Target, the N-terminal domain-containing co-chaperone DjlA protein of a Myxococcales bacterium: MTEPKAELTKLLTSIFADGIVDVSEHKALTAYRDHTVLSEADVQQVFTSFLENKFDEAMADGKISVQERLLIANIVRELKFPETAVPVHVRMMLQD

Starting antibody Fv: VH: QVQLVQSGAEVKKPGASVKLSCKASGYTFTNFRIHWVRQAPGQSLEWLGWIKPGTGETQYSQKFQDRVTITRDTSARTSYMELSSLRSGDTAVYFCARPNRNEPPQPFEYWGKGTLVTVSS VL: DIQMTQSPDSLAVSLGERATINCKSSQSLFYEFKGKNLLAWYQQKPGQPPKVLIYWASTRASGVPDRFSASGSGTDFTLTISSLQAADVAVYYCHQSYEKPYTFGQGTKVEIK

Backbone model:
Amino acid sequence: MTEPKAELTKLLTSIFADGIVDVSEHKALTAYRDHTVLSEADVQQVFTSFLENKFDEAMADGKISVQERLLIANIVRELKFPETAVPVHVRMMLQD
Amino acid sequence: QVQLVQSGAEVKKPGASVKLSCKASGYTFTNFRIHWVRQAPGQSLEWLGWIKPGTGETQYSQKFQDRVTITRDTSARTSYMELSSLRSGDTAVYFCARPNRNEPPQPFEYWGKGTLVTVSS
Amino acid sequence: DIQMTQSPDSLAVSLGERATINCKSSQSLFYEFKGKNLLAWYQQKPGQPPKVLIYWASTRASGVPDRFSASGSGTDFTLTISSLQAADVAVYYCHQSYEKPYTFGQGTKVEIK
């Protein structure tokens, strides 16, 4: 595992810990994307892995709360997922 | 149904510390930040900081950064705020508050009843 | 720090009449990414915590009567009580959640004339 990927995962974990992305966190994410040494493909891989992990956690009880649904939606929106990069099962859940 | 229950009033001397508690119920504790806000008698409200209970991450008002510590115990669903080196100007009601989840950063929809801290010689 | 200045400091209004409170921030509160002004209005009665009335500058919180409305954007914001009732006697605060420290206005006390 590369250290830049682990640092990006740590940043995402901090920002999305409670599903609320404040102005300073949005700016931090933007600044990271502007200056990262990771390729766009590597960034997207980390984003998708993060989204999948959060979805799996939300579905662990077999139920998804309103709060968990909002968290997943925020991850997709804040990370600016291309439609083709959102896993089908996540996209289906958000449409409901 | 959402409740924030705060600890009782405190009387302290200058130079002491105080640690207040805020017990949350009626929601998943780790899904929301807890903010701490104070109000001196006859004055406006003053934001002290917040904690993300899931990670323990905090942010503080720069004015209080050297004296305030916000913590939590997730098993007790309780946040704590400790203020050190107390002075008479710290006499206030101290509130904990939880935002609503409406995006982006939400106003404080749920408040504790507040804890009066009196600092007198 | 973003300074929040309310006017007037106090206001006496006859029952059934309109009360208007202004709030000005030292910096824009418009968050372009979400298209929202991060400004809220709170009501506080003696011995009680604040109660949110309005958030995102103009969105009425759940359970808040229609006589409360608010408008504004950027740096200039207004809270209006269209027909003052006895229950509306309180201190009103504006509050920004754009950047820390999240600051409040000094308050406006509304009384019955």

The site centres on an acidic target loop running from Ala17 to Asp22. Helices around it supply Ser14, Val23, Glu25 and His26, along with a stretch from Val66 to Glu78. Antibody residues are always marked heavy or light and are numbered sequentially along each chain; unmarked residues are the target's. All structures and effects here come from a structural model: they are plausible predictions that no experiment has checked. Each mutant is built on, and compared with, the best design so far, called the incumbent.

## Mutant 1

Problem: Heavy Pro105 grazes Ile20, and light Leu38 grazes Val23. What follows from heavy P105G with light L38G?

Solution: Binding is predicted to weaken, so the starting design stays. The model finds no reliable pose. Two glycines may leave the loops too flexible and poorly supported.

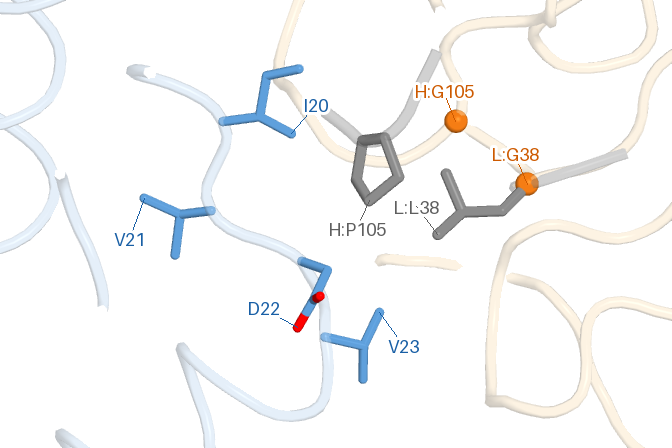
Heavy P105G and light L38G overlaid on the earlier pose near Ile20 and Val23, with old side chains gray, new ones orange and target residues blue. Only one of the repeated predictions is pictured each time, with dashes for its possible hydrogen bonds; a bond that most other predictions lack is treated as absent in the text.

## Mutant 2

Problem: Heavy Asn102 makes no lasting contact. Light Lys34 forms a salt bridge with Glu78 but lies near the positive Arg77. How do heavy N102G and light K34Y fare?

Solution: The pair is predicted to strengthen binding and is carried forward. Light Tyr34 packs against Glu78 and hydrogen-bonds to it, while heavy Gly102 makes no steady contact. Tyrosine probably keeps a partner for the acid without repelling Arg77, though the glycine may also contribute.

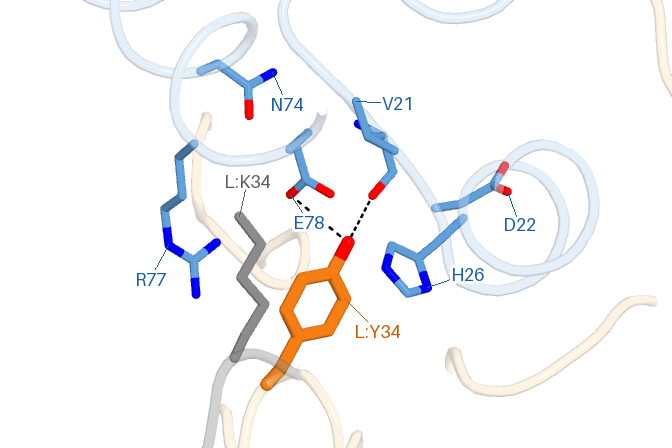
Light K34Y beside Asn74, Arg77 and Glu78.

## Mutant 3

Problem: Light Tyr31 lies against Val23, His26 and Lys27 and hydrogen-bonds to His26; light Tyr34 holds Glu78. What do light Y31S and Y34W do?

Solution: They are predicted to weaken binding greatly and are discarded. No dependable pose emerges. Serine gives up a broad packing surface and tryptophan replaces a hydroxyl with bulk, so either could be responsible.

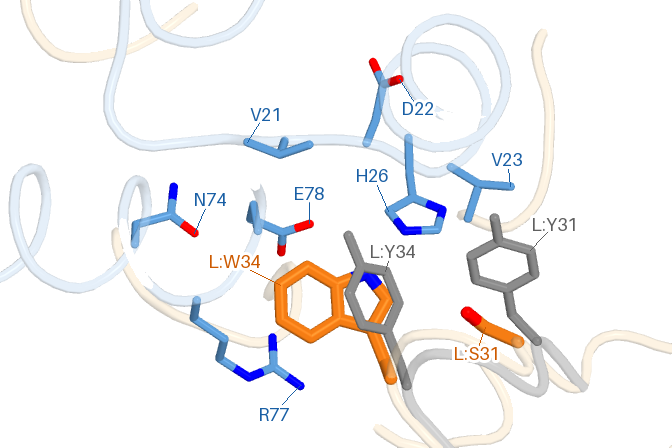
Light Y31S and Y34W overlaid on the earlier pose near Val23, His26 and Glu78.

## Mutant 4

Problem: Heavy Asn31 hydrogen-bonds to Gln67 and, backbone to backbone, to Gly19. Heavy Lys52 bonds to the Ser14 backbone, packs against Asp18 and pairs with Glu25. What happens with heavy N31S and K52Y?

Solution: A large loss of binding is predicted, and the incumbent stands. The pose is uncertain. Tyrosine cannot reproduce the salt bridge to Glu25, a plausible cause, although this mutant alone cannot separate the substitutions.

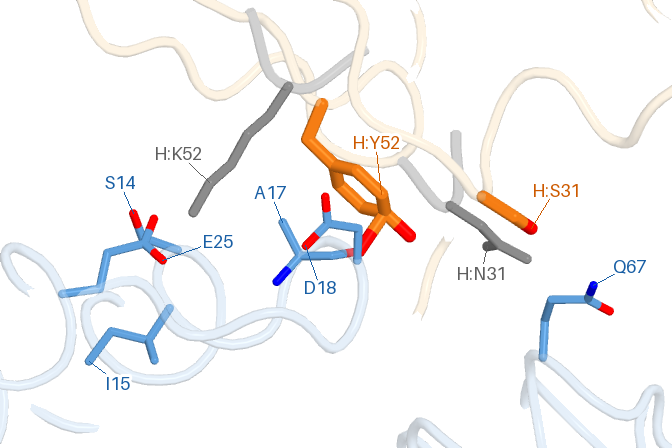
Heavy K52Y and N31S near Ser14, Asp18, Glu25 and Gln67.

## Mutant 5

Problem: Heavy Lys52 links Ser14, Asp18 and Glu25, while heavy Pro105 now rests on Ile20, Val21 and Asp22. What is the effect of heavy K52H with P105K?

Solution: Predicted binding weakens sharply, and neither is kept. The model cannot place this mutant with confidence. Histidine is shorter than lysine and mostly neutral, and the new lysine probably cannot copy proline's compact fit.

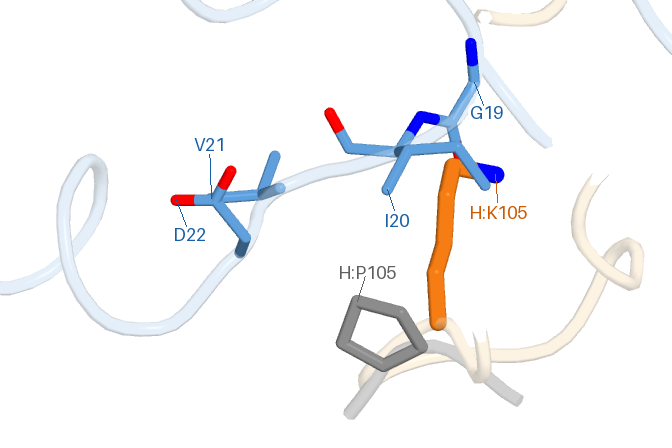
Heavy P105K overlaid on the earlier pose beside Ile20, Val21 and Asp22.

## Mutant 6

Problem: Heavy Tyr27 has no stable target contact, and light Tyr102 only brushes Asp22. How do heavy Y27N and light Y102E compare?

Solution: This mutant is predicted to weaken binding and is dropped. Heavy Asn27 skims Gln67, and light Glu102 has no steady partner. Light Tyr31 and Phe33 gain contacts, but heavy Pro99 and Pro105 lose packing on the target loop. Extra negative charge near Asp22 may be unfavorable.

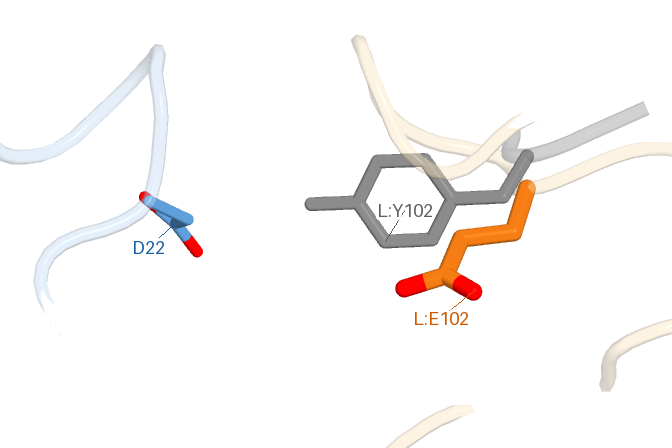
Light Y102E near Asp22.

## Mutant 7

Problem: Heavy Arg33 forms salt bridges with Asp18, Asp22 and Glu25 and bonds to the Ile20 backbone. Heavy Thr28 grazes Gln67, heavy Phe32 grazes Asp18 and Gln67, and light Leu38 grazes Val23. What comes of heavy T28S, F32L and R33G with light L38F?

Solution: The set is predicted to weaken binding severely and is rejected. No trustworthy pose remains. Leaving three acids without their arginine is the likeliest reason, though four residues change at once.

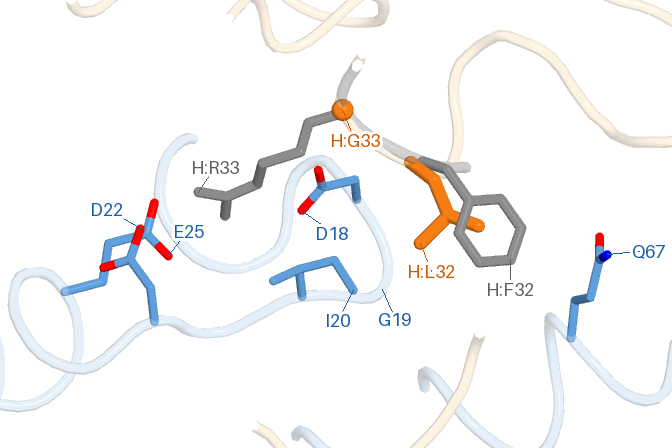
Heavy R33G and F32L overlaid on the earlier pose near Asp18, Asp22, Glu25 and Gln67.

## Mutant 8

Problem: Heavy Asn31 bonds to Gly19 and Gln67, and heavy Trp50 brushes Asp22 and Glu25. Light Tyr31 covers Val23, His26 and Lys27, while light Phe33 meets His26 and Lys80. What about heavy N31T and W50R with light Y31L and F33I?

Solution: Much weaker binding is predicted, leaving the incumbent in place. The pose is unresolved. Three aromatic rings disappear, two from around His26, and the aliphatic replacements may pack less well there.

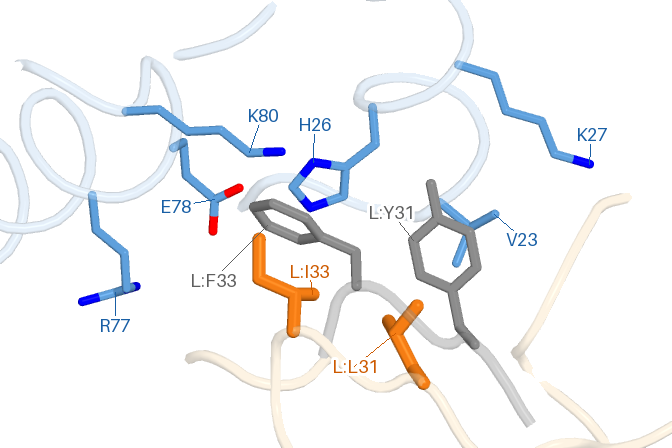
Light Y31L and F33I near Val23, His26 and Lys80.

## Mutant 9

Problem: Light Tyr31 and Tyr34 hydrogen-bond to His26 and Glu78, respectively, and pack against them. What do light Y31W and Y34N bring?

Solution: Binding is predicted to weaken greatly, so both tyrosines stay. Again there is no credible pose. Tryptophan may be too large and asparagine too short. Together with mutant 3, this suggests that size matters at one or both positions.

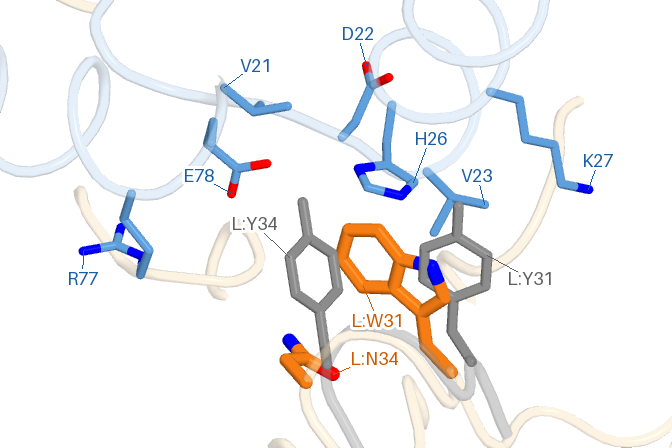
Light Y31W and Y34N near Val23, His26, Arg77 and Glu78.

## Mutant 10

Problem: Heavy Asn31 bonds to Gly19 and Gln67, and heavy Thr55 just reaches Ala17. What results from heavy N31S with T55I?

Solution: These substitutions are predicted to strengthen binding greatly, and the mutant becomes the incumbent. Heavy Ser31 keeps the backbone bond to Gly19 and packs against Gln67. Heavy Ile55 settles onto Ala17, a hydrophobic contact that may explain the gain. Since N31S is tolerated here, K52Y is the likelier culprit in mutant 4.

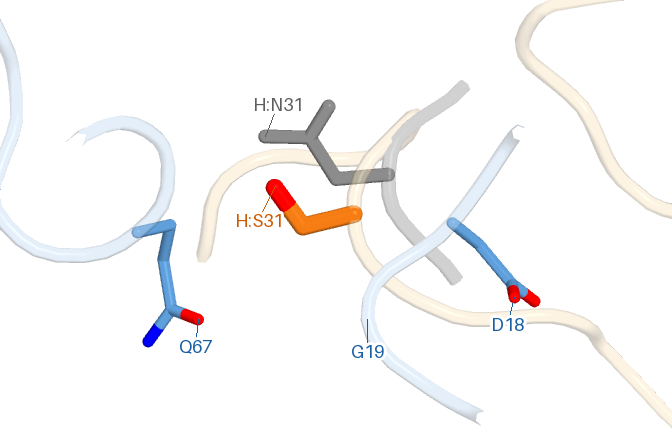
Heavy N31S beside Asp18, Gly19 and Gln67.

## Mutant 11

Problem: Heavy Arg33 engages Asp18, Ile20, Asp22 and Glu25. Heavy Arg101 bonds to the Gly19 backbone and lies against Leu70. How do heavy R33T and R101Y fare?

Solution: The model predicts far weaker binding, and both arginines are retained. It settles on no firm pose. Threonine probably lacks both the reach and the charge to serve the acidic cluster.

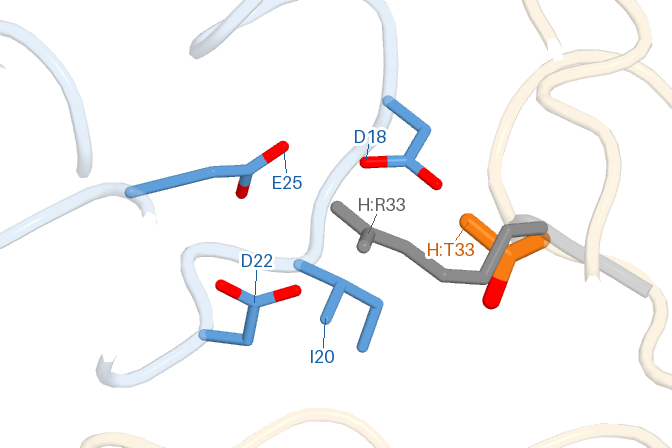
Heavy R33T overlaid on the earlier pose near Asp18, Ile20, Asp22 and Glu25.

## Mutant 12

Problem: With heavy Arg33 at the three acids and heavy Arg101 at Gly19 and Leu70, what do heavy R33G and R101K do?

Solution: They too are predicted to weaken binding heavily and are set aside. The antibody adopts a different pose, with heavy Gly33 grazing Val37 and heavy Lys101 forming a salt bridge with Glu3. Every mutant lacking heavy Arg33 has lost the original pose, which suggests that it anchors the antibody, although it is never changed alone.

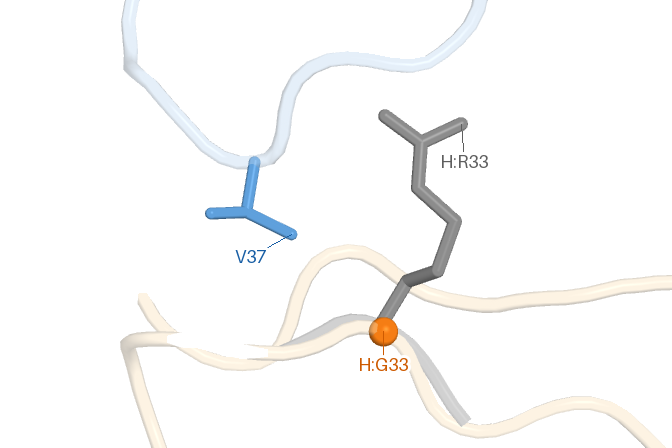
Heavy R33G near Val37, with the old binder laid onto the new pose.

## Mutant 13

Problem: Heavy Glu103 pairs with Arg77 but sits close to the negative Glu78. Light Tyr31 contacts Val23, His26 and Lys27. Heavy Pro104 and light Ser97 have no steady contacts. What follows from heavy E103P and P104I with light Y31F and S97T?

Solution: Stronger binding is predicted, and all four are carried forward. Heavy Pro103 packs against Asn74, and its backbone bonds to that of Val21. Heavy Ile104 brushes Ile20, while light Thr97 makes no lasting contact. Light Phe31 rests on Asp22, Val23 and His26, so the tyrosine hydroxyl appears dispensable. Relief of repulsion from Glu78 and the new backbone bond may outweigh the lost salt bridge, but no single substitution can be credited.

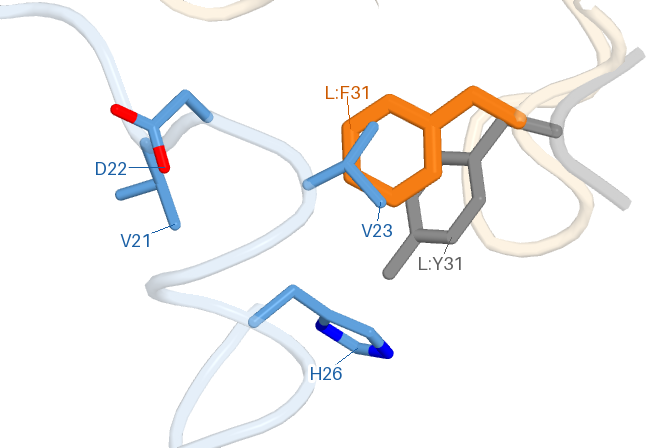
Light Y31F near Asp22, Val23 and His26, with the old binder laid onto the new pose.

## Mutant 14

Problem: Heavy Arg101 now packs against Val66 and Leu70, and light Glu32 has no stable contact. What is the effect of heavy R101E with light E32D?

Solution: Binding is predicted to weaken, so the incumbent holds. Heavy Glu101 only skims Val66, Gln67 and Leu70. Light Asp32 finds no partner, and light Phe33 loses its packing on Arg77. The shorter, acidic glutamate probably covers the hydrophobic patch less well than arginine.

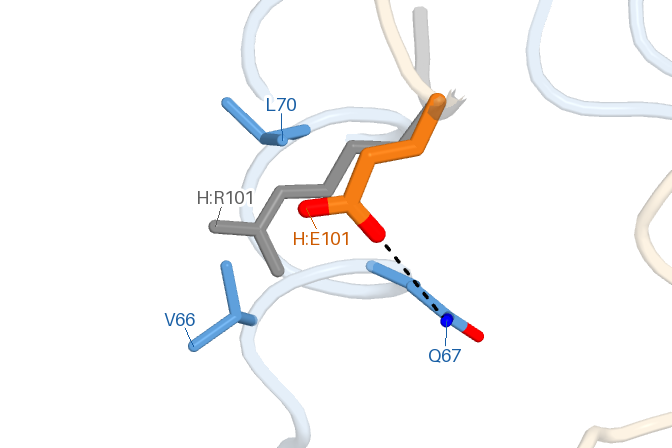
Heavy R101E beside Val66, Gln67 and Leu70.

## Mutant 15

Problem: Heavy Pro99 packs against Ile20, whereas light Gly35 makes no steady contact. What happens with heavy P99T and light G35N?

Solution: The pair is predicted to weaken binding greatly and is not kept. Heavy Thr99 hardly reaches Ile20, and light Asn35 gains nothing. Heavy Phe32, Arg101 and Pro105 also lose packing, on Gln67, Val66 and Ile20 respectively. Such scattered losses suggest altered loop shapes, which replacing either proline or glycine can cause.

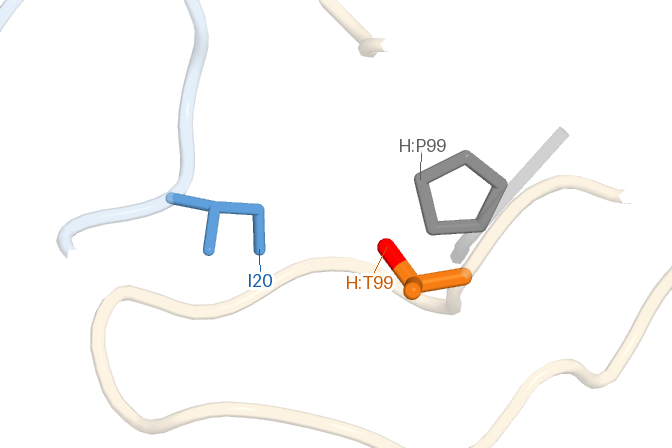
Heavy P99T beside Ile20.

## Mutant 16

Problem: Heavy Phe32 lies against Gln67. Heavy Pro103 meets Asn74 and shares a backbone bond with Val21. How do heavy F32H and P103N compare?

Solution: Predicted binding weakens, and the incumbent remains. Heavy His32 and Asn103 still pack against Gln67 and Asn74, but the Val21 bond disappears and heavy Arg101 leaves Val66. Proline may help hold this loop in shape, though the histidine could share the blame.

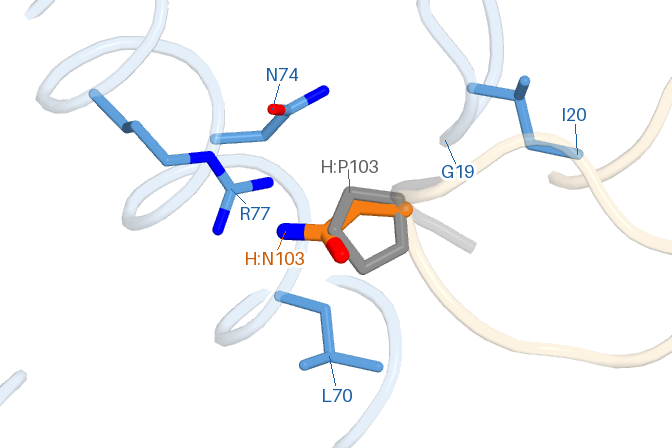
Heavy P103N near Gly19, Ile20, Leu70 and Asn74.

## What the target wants

The best design is mutant 13, predicted to bind far more strongly than the start, with a confidently modelled interface: VH: QVQLVQSGAEVKKPGASVKLSCKASGYTFTSFRIHWVRQAPGQSLEWLGWIKPGIGETQYSQKFQDRVTITRDTSARTSYMELSSLRSGDTAVYFCARPNRGPIPQPFEYWGKGTLVTVSS VL: DIQMTQSPDSLAVSLGERATINCKSSQSLFFEFYGKNLLAWYQQKPGQPPKVLIYWASTRASGVPDRFSASGSGTDFTLTISSLQAADVAVYYCHQTYEKPYTFGQGTKVEIK

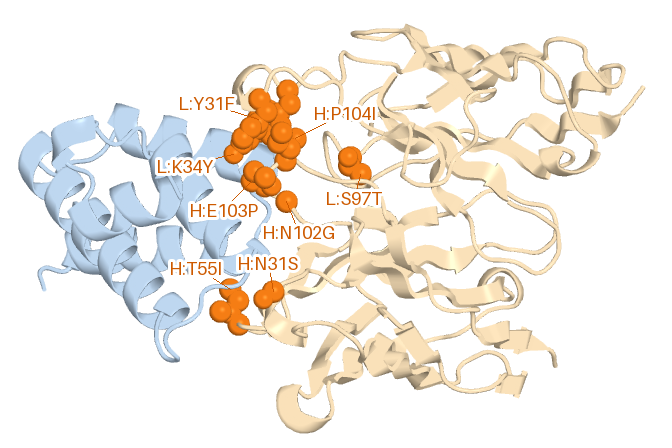
The final complex, with the target pale blue, the binder pale orange and side chains that differ from the start as orange spheres.

The predictions favor long, positive side chains at the acidic centre: heavy Arg33 for Asp18, Asp22 and Glu25, and heavy Lys52 for Glu25 and the Ser14 backbone. Around them they favor close packing, with heavy Ile55 on Ala17, heavy Pro99 and Pro105 on Ile20, heavy Phe32 on Gln67, and heavy Arg101 across Val66 and Leu70. Heavy Pro103 adds a backbone bond to Val21.

On the light chain, the model prefers single aromatic rings: light Phe31 and Phe33 around His26, and light Tyr34 packing on Arg77 and Glu78 while hydrogen-bonding to Asn74 and Glu78. Neutral residues seem to suit that mixed-charge pair better than charged ones.

Most substitutions are tested in groups, so individual roles remain inferences. With that caution, the predictions argue against removing the two positive anchors, adding acids near Asp22 or Leu70, replacing the contacting prolines, or trading the light-chain rings for small, aliphatic or bulkier side chains.